# Fitting a minibinder to a DUF5655 protein surface

The site on this DUF5655 domain-containing protein, from the Terrabacteria group, posed a problem of mixed chemistry. Its strands carried nonpolar side chains alongside numerous arginines, and its loops exposed backbone groups. A binder covering such a surface had to bury the nonpolar parts while compensating the polar ones for the water they lost.

Target sequence: MTWTCPHCARRFGRRNQSHECAPALTVEEYFSTGPAFERPIFEVVREHLESLGPVVVEPVQVGVFFKRSRMFAELRPRTRWVVLSFVVPGVVSSDRVTRRMAVSSNRTYHLTRLRSPSDVDEEVRSWLTEAYLSSPV

Starting minibinder, 66 residues: DFDFNEDFGDDEGESYRGKKVTPKILKRLKALVKKYPAGKELAKYFLKQRKVDSSVIDELYDMFAQ

A model of the two together, with the target as the first chain:
């Protein structure tokens, strides 16, 4: 199930999801600020996800959300890298994962650091693919 | 229960974007954890010396409401 707020156009997995009702930024508005290295990393991540099928890209004040019915991945810039967050069933054991936090009994929120577009390699792409395919439509 | 406390370390460094956590954001995160206790660690992650806004909390509610 998916719901798009008629006022702000943000997408959520539940009808009439309570939220602070403010529009997402356009991609161009979002990248008019922030660190220069962020956008090339975002473009590679977005290109991979879009090759899998429909995906909602929601830039906001803190980063970029990627959604089907709800968020399954997020990019947030730091001073020297971009943190990619992604949600999959189970736990990814790779040393590249810097943090693992429970979302539910069977879904885990993972963090990894992307310093350049080349860090979005086959391994990271496989995680993004699993996050996309396992996310509710 | 948890509070706005910097005893846990900063794993990913300071966020480039967003605003410092406000008392209103902290109140919303506490309410989220009360409703979804399994999300306590994730809520603490967002409480670190990161810049957070309401949009993140909206997504956490959406994510945990499965």
């Amino acid at each position: 199930m998916t719901w798009t707020c008629p006022h702000c156009a943000r997408r959520f997995g539940r009808r009439n999801q309570s939220h602070e009702c403010a529009p997402a930024l356009t991609v161009e508005e979002y990248f008019s600020t922030g660190p220069a290295f962020e956008r090339p990393i975002f473009e590679v991540v977005r290109e991979h996800l879009e090759s899998l099928g429909p995906v909602v890209v929601e830039p906001v004040q803190v980063g970029v959300f990627f959604k089907r019915s709800r968020m399954f991945a997020e990019l947030r810039p730091r001073t020297r890298w971009v943190v990619l967050s992604f949600v999959v069933p189970g736990v990814v054991s790779s040393d590249r994962v810097t943090r693992r936090m429970a979302v539910s009994s069977n879904r885990t929120y993972h963090l990894t650091r992307l310093r350049s577009p080349s860090d979005v390699d086959e391994e990271v792409r496989s995680w993004l693919t699993e996050a996309y395919l396992s996310s509710p439509v | 229960d948890f509070d706005f406390n910097e005893d846990f370390g900063d794993d990913e460094g300071e966020s480039y974007r967003g605003k410092k956590v406000t008392p209103k954001i902290l109140k919303r995160l506490k309410a989220l954890v009360k409703k979804y206790p399994a999300g306590k660690e994730l809520a603490k992650y967002f409480l670190k010396q990161r810049k957070v806004d309401s949009s993140v909390i909206d997504e956490l509610y959406d994510m945990f409401a499965q």

All structures and binding effects described here were predicted by computation, and none was measured in an experiment. Each candidate carried one substitution in the binder and was compared with the baseline, the best design up to that point.

## The early loop and the two contact helices

K19V, in the binder's early loop, left the ranking about where it was. The lysine had no lasting partner, whereas the valine lay against target V62. That nonpolar contact brought no net gain, and the starting design remained the baseline.

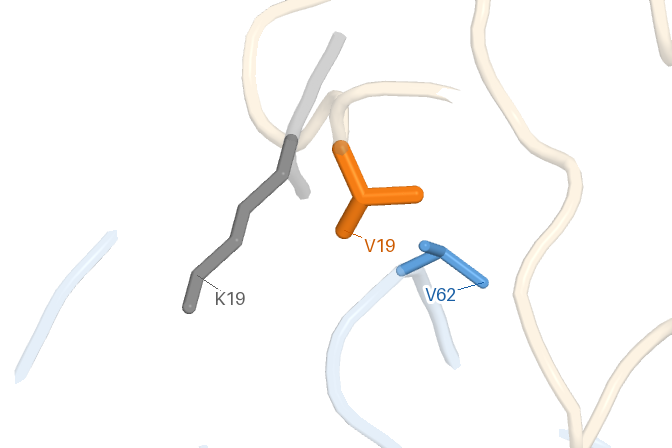
K19V is shown beside target V62, with the old side chain in gray, the new one in orange and the target in blue. Only one of the repeated predictions is pictured each time, with dashes for its possible hydrogen bonds; some don't hold up in repeat predictions, and the text doesn't count them.

S54N, in helix 3, was predicted to be harmless but was not kept. Serine had both touched target E20 and hydrogen-bonded to it, while asparagine retained only the packing. The hydrogen bond therefore seemed to contribute little.

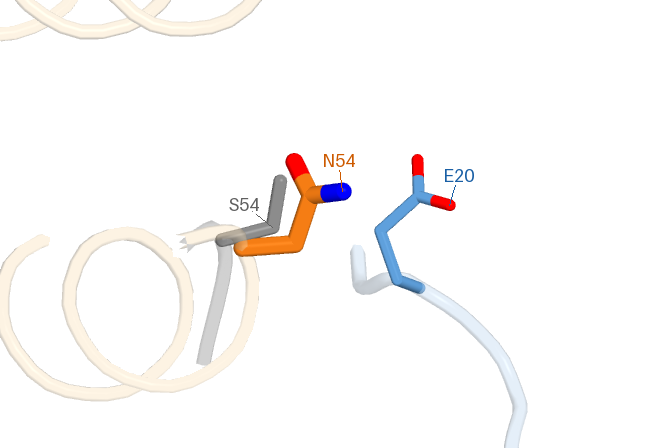
S54N is shown with target E20.

The loop candidate S15I ranked level with the baseline and was set aside. Serine had only grazed target R76, P77 and R78, and the larger isoleucine rested against R78. Neighbouring binder residues also gained contacts with target T79, without any evident benefit.

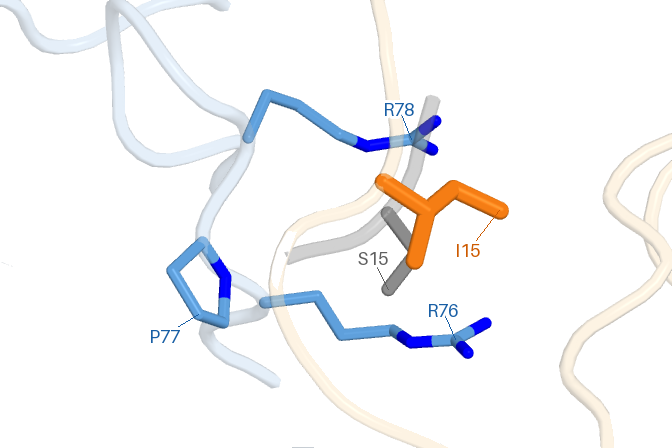
S15I appears beside target R76, P77 and R78.

E41S, in helix 2, made no appreciable difference to predicted binding, and the baseline stood. Glutamate had formed a salt bridge with target R99 and leaned on M101, both of which serine scarcely reached. Surface salt bridges compete with water, which may explain why this one was dispensable.

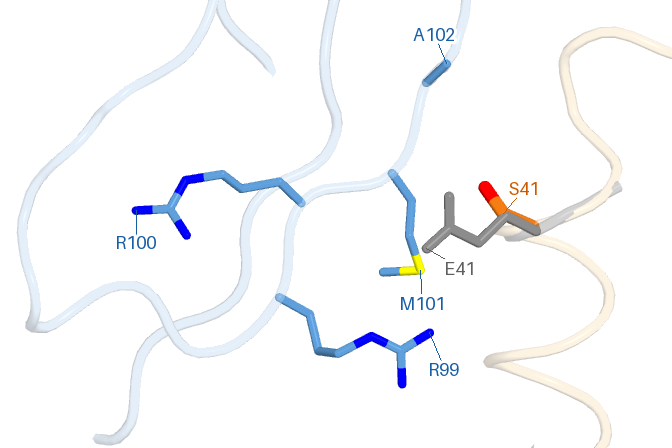
E41S is shown along target R99, R100, M101 and A102.

V56T, in helix 3, ranked higher and became the baseline. Valine had packed against target F65, whereas threonine contacted target R76 and hydrogen-bonded to it. The two side chains are nearly the same shape, so the likely advantage was a hydroxyl able to accept a bond from arginine. A backbone hydrogen bond also appeared between binder E14 and target T79, but it had accompanied K19V and S15I without helping.

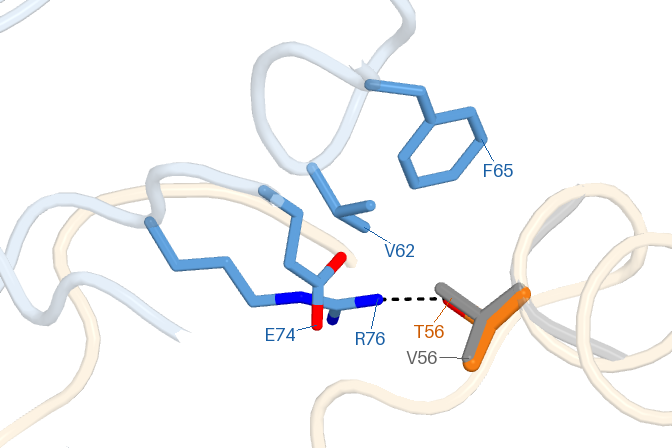
V56T is shown among target V62, F65, E74 and R76.

Next door, S55F ranked about the same as the new baseline and was not carried forward. Serine already touched target V60 and F65, and the ring extended that reach to R10, E20 and A22. The added partners were mostly charged, perhaps offering an aromatic group little reward for burial.

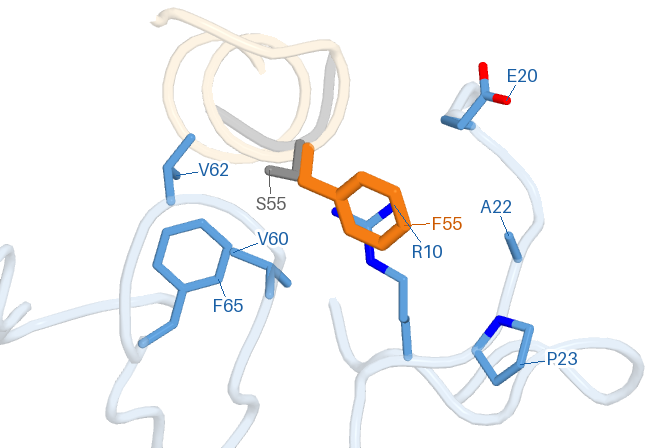
S55F appears with target R10, E20, A22, V60 and F65.

M63F, near the end of helix 3, gave a poorer predicted binder. Methionine had lain across target V87, V103 and Y109. Phenylalanine kept the valines and added target M71 and R107, but lost Y109, while other helix 3 residues lost packing. A rigid ring may have unsettled the helix where a flexible chain could adapt, and methionine stayed.

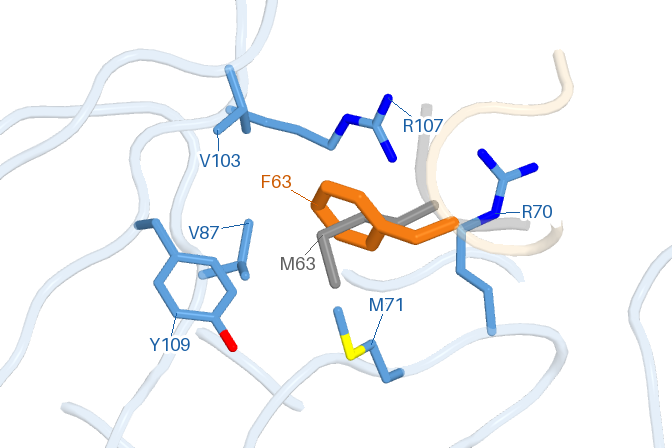
M63F is shown among target M71, V87, V103, R107 and Y109.

## The binder's loops

E14Q, in the early loop, was neutral in the ranking and was not adopted. Glutamate had bonded to target T79 through its backbone, and glutamine did likewise. A main-chain contact of this kind would be expected to depend little on side-chain charge.

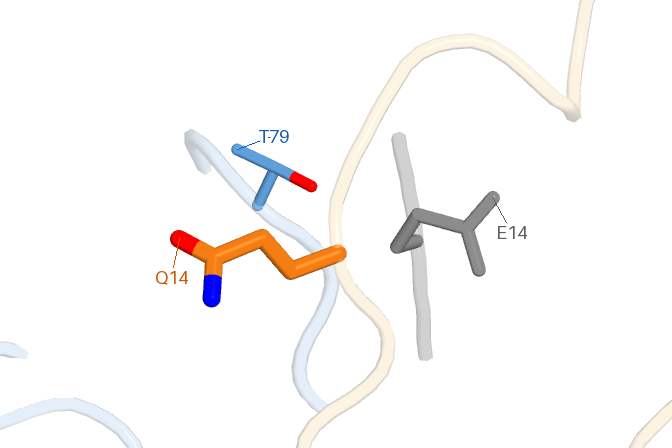
E14Q is shown at target T79, with the old binder superimposed on the new pose.

With D53E, just before helix 3, the binder was predicted to bind more weakly, so aspartate remained. It had packed against target V62. Glutamate preserved that contact and reached target Q61, hydrogen-bonding to its backbone, while binder E12 lost a backbone bond to target R78. These changes did not clearly explain the decline.

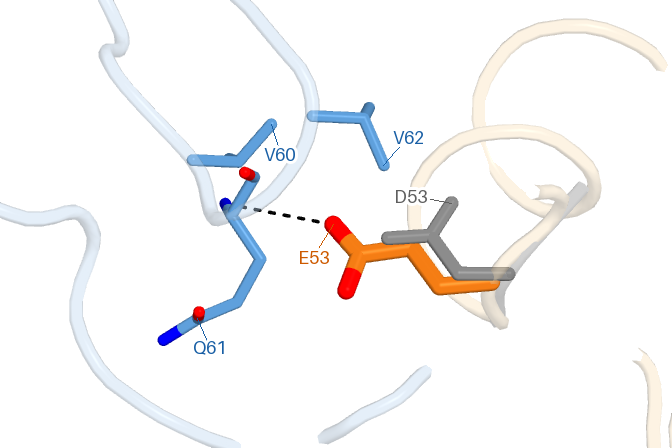
D53E appears beside target V60, Q61 and V62.

E14D ranked alongside the baseline without replacing it. The backbone bond to target T79 disappeared, and aspartate merely brushed R78 and T79. Taken with E14Q, this suggested that neither the charge nor that bond was essential.

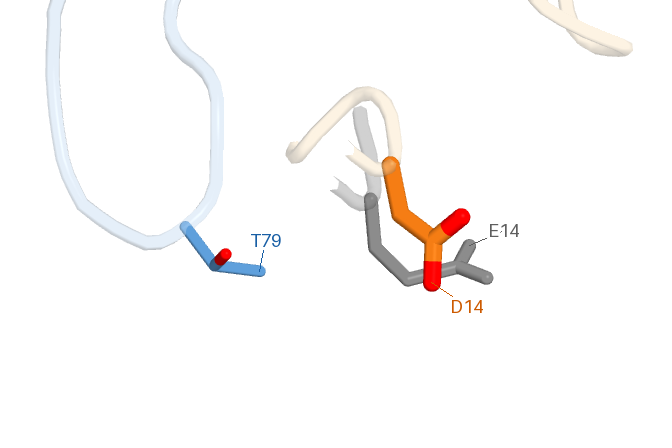
E14D is shown next to target T79.

## The helices against the target's strands

L42R, in helix 2, was predicted to be harmful and was dropped. Leucine had sat against target M101 and Y109. Arginine retained both, adding a hydrogen bond to Y109 and a salt bridge to target E74. The cost of fitting a long, charged group into this nonpolar patch may have outweighed the new bonds.

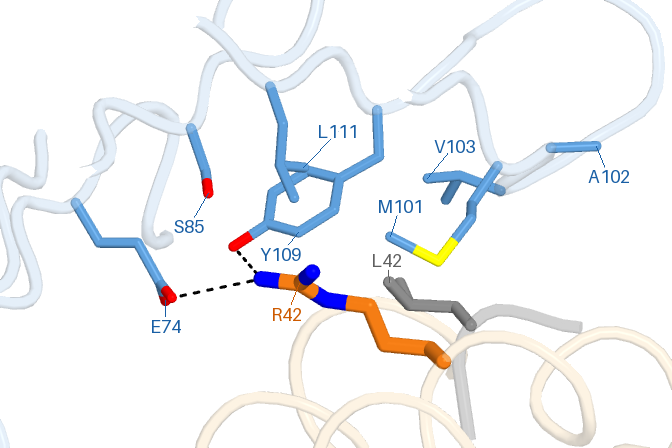
L42R is shown with target E74, M101 and Y109.

L42W also ranked lower, leaving leucine in place. Tryptophan contacted the same target M101 and Y109 and bonded to the backbone of A102, but binder D11 and E12 lost hydrogen bonds to the target. Since both a charged and an aromatic replacement fared worse, excess size was a plausible common cause.

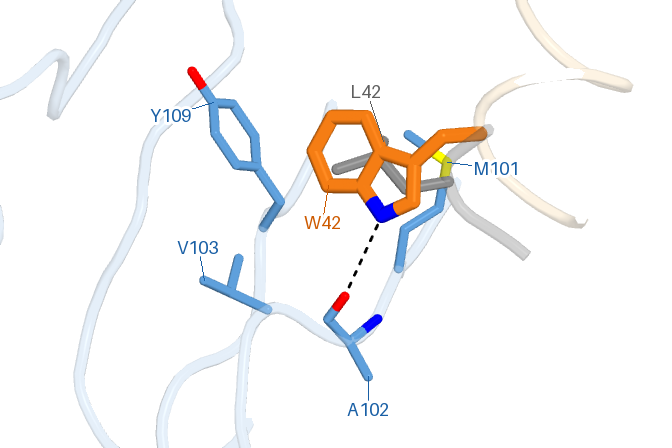
L42W appears against target M101, A102, V103 and Y109.

E41A left predicted binding essentially unchanged and was not retained. In this baseline the glutamate simply rested on target M101, as did the alanine. The result agreed with E41S that a small residue sufficed here, in contrast to the sensitivity of the adjacent leucine.

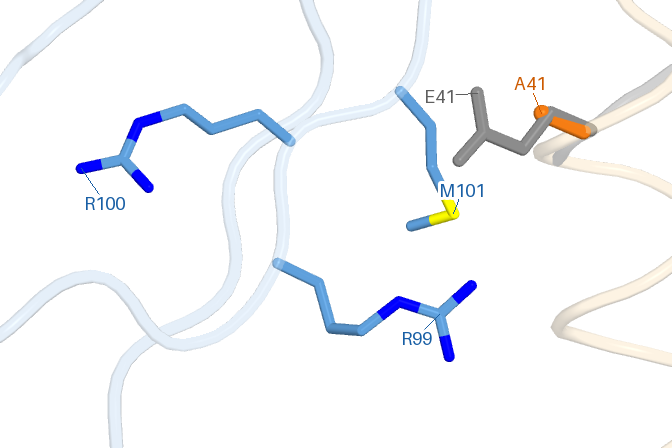
E41A is shown beside target R99, R100 and M101.

The helix 3 candidate M63W was a poorer predicted binder and was discarded. Tryptophan still covered target V87 and V103 and reached R70 and R107, but gave up methionine's contact with Y109. Both aromatic replacements thus lost the same partner, supporting the inference that a slender, flexible side chain fitted this patch better.

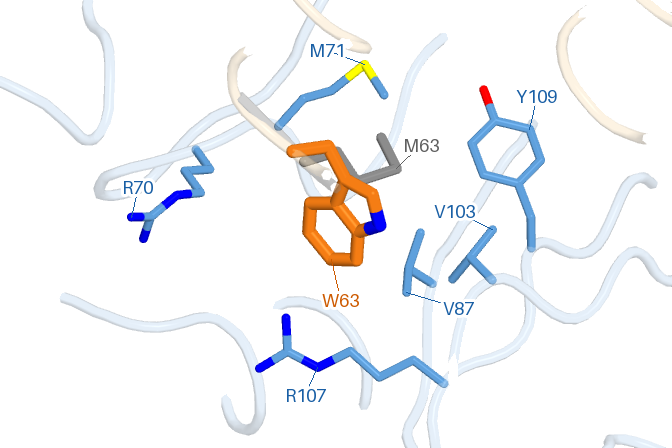
M63W appears among target R70, V87, V103, R107 and Y109.

## Along the target's loops

G18K, in the binder's early loop, ranked lower, and glycine was kept. Glycine had made only glancing contact with target Q61 and V62, and lysine found no stable partner. Glycine permits backbone angles that other residues disfavor, so the loop may have been strained. Binder K51 also came close to the like-charged target R78, another possible cost.

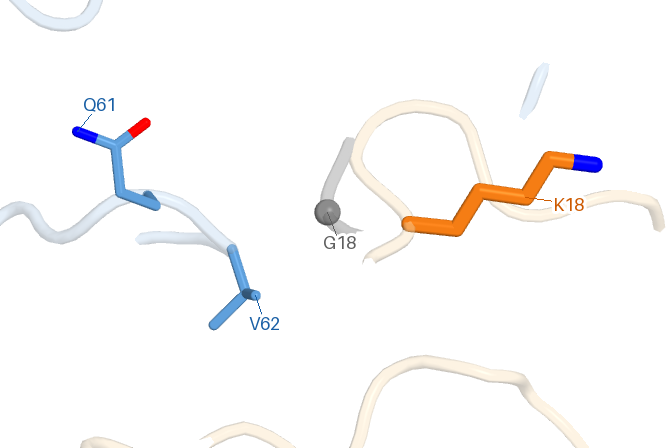
G18K is shown near target Q61 and V62.

D62H, in helix 3, was predicted to be helpful and joined V56T in the baseline. Aspartate had touched target F12 and bonded to the backbone of target G13. Histidine kept F12, packed against target Q17 and hydrogen-bonded to Q17 and the S18 backbone, while its own backbone bonded to target R70. A ring that can both pack and hydrogen-bond may have suited these polar loops. New contacts from binder E59 to target K67 and M71 could also have contributed.

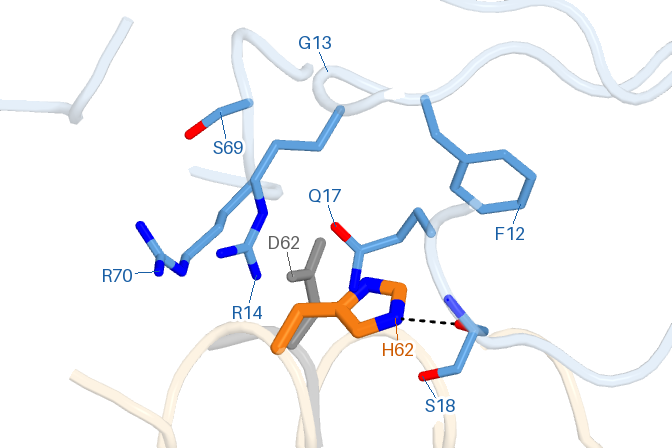
D62H is shown among target F12, G13, Q17, S18 and R70.

Y16Q, in the early loop, neither raised nor lowered the ranking appreciably, so tyrosine stayed. Glutamine preserved the packing against target P35, P77 and R78 and the backbone bond to P77. It lost target G34 but hydrogen-bonded to T79, suggesting that an aromatic ring was not required here.

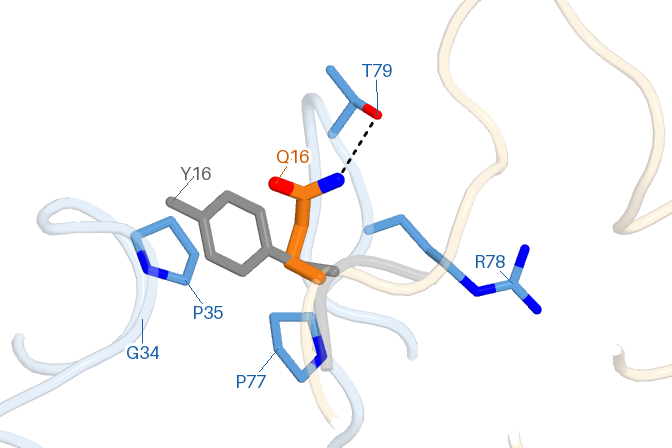
Y16Q appears with target G34, P35, P77, R78 and T79.

## Around target R76 and R78

The candidate carrying F46D, in helix 2, was predicted to bind more weakly and was rejected. Phenylalanine had packed against target R76 and Y109, and aspartate exchanged both contacts for a salt bridge to R76. Binder H62 also lost its bonds to target Q17 and S18. Charge pairing apparently could not repay the loss of the ring's broad packing surface.

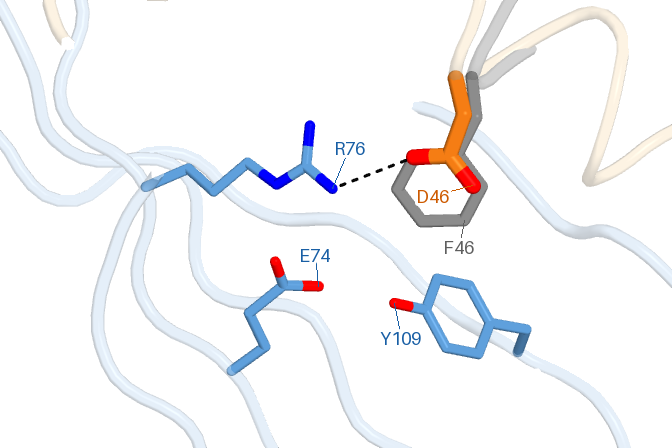
F46D is shown with target E74, R76 and Y109.

K51E, in the loop between helices 2 and 3, produced a better predicted binder and entered the baseline. Lysine had hardly engaged target V62 and R76. Glutamate lay against R76, bonded to it through its own backbone and formed a salt bridge with target R78. Reversing the charge probably turned repulsion by these arginines into attraction, and unlike F46D it sacrificed no substantial packing.

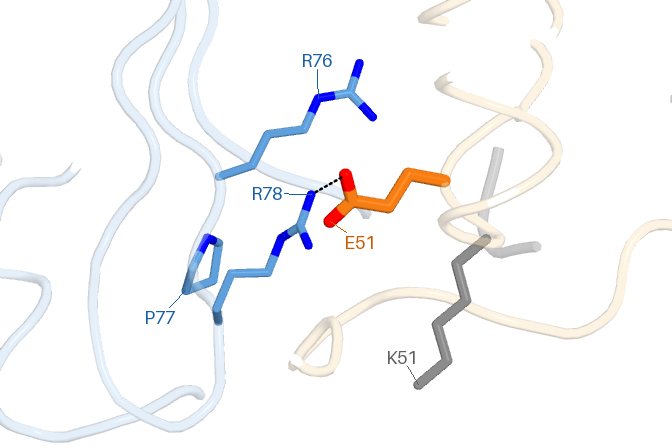
K51E appears beside target R76, P77 and R78.

## The interface as a whole

The best design combined V56T, D62H and K51E, and it ranked far higher than the start, with a confidently predicted interface.

Final sequence: DFDFNEDFGDDEGESYRGKKVTPKILKRLKALVKKYPAGKELAKYFLKQREVDSSTIDELYHMFAQ

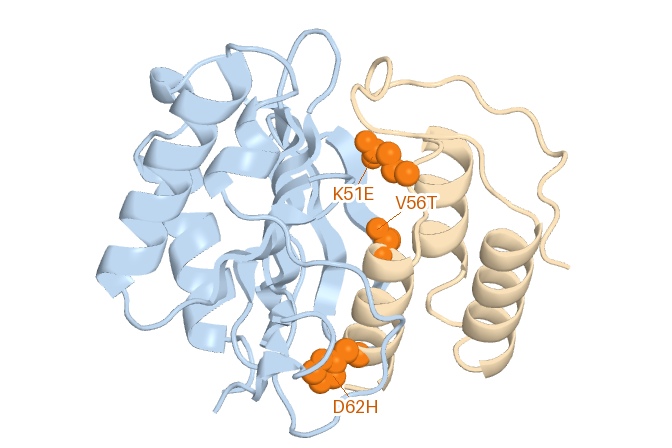
The final complex is shown with the target in pale blue, the binder in pale orange and the side chains from K51E, V56T and D62H as orange spheres.

The predictions favored polar partners for target R76 and R78: a small hydroxyl-bearing residue at binder position 56 and an acidic one at 51. At position 62 they preferred histidine to aspartate. Its partners shifted between models, ending as target Q17, S69 and R70, so its general fit was more convincing than any single bond.

Over the nonpolar surface around target M101 and Y109, the predictions favored leucine at binder position 42, phenylalanine at 46 and flexible methionine at 63. The modelled interface also rested on salt bridges from binder E12 to target R113, binder R17 to target E38 and binder E59 to target K67, although these positions were never varied. Binder positions 14, 15, 16, 19, 41, 54 and 55 tolerated the substitutions tried without benefiting.

The changes to avoid, by these predictions, were bulkier residues at 42 and 63, aspartate in place of the ring at 46, a longer acid at 53 and lysine in place of the glycine at 18. Extra contacts alone were a poor guide, and a new salt bridge accompanied a higher ranking only where it left the well-packed nonpolar residues in place.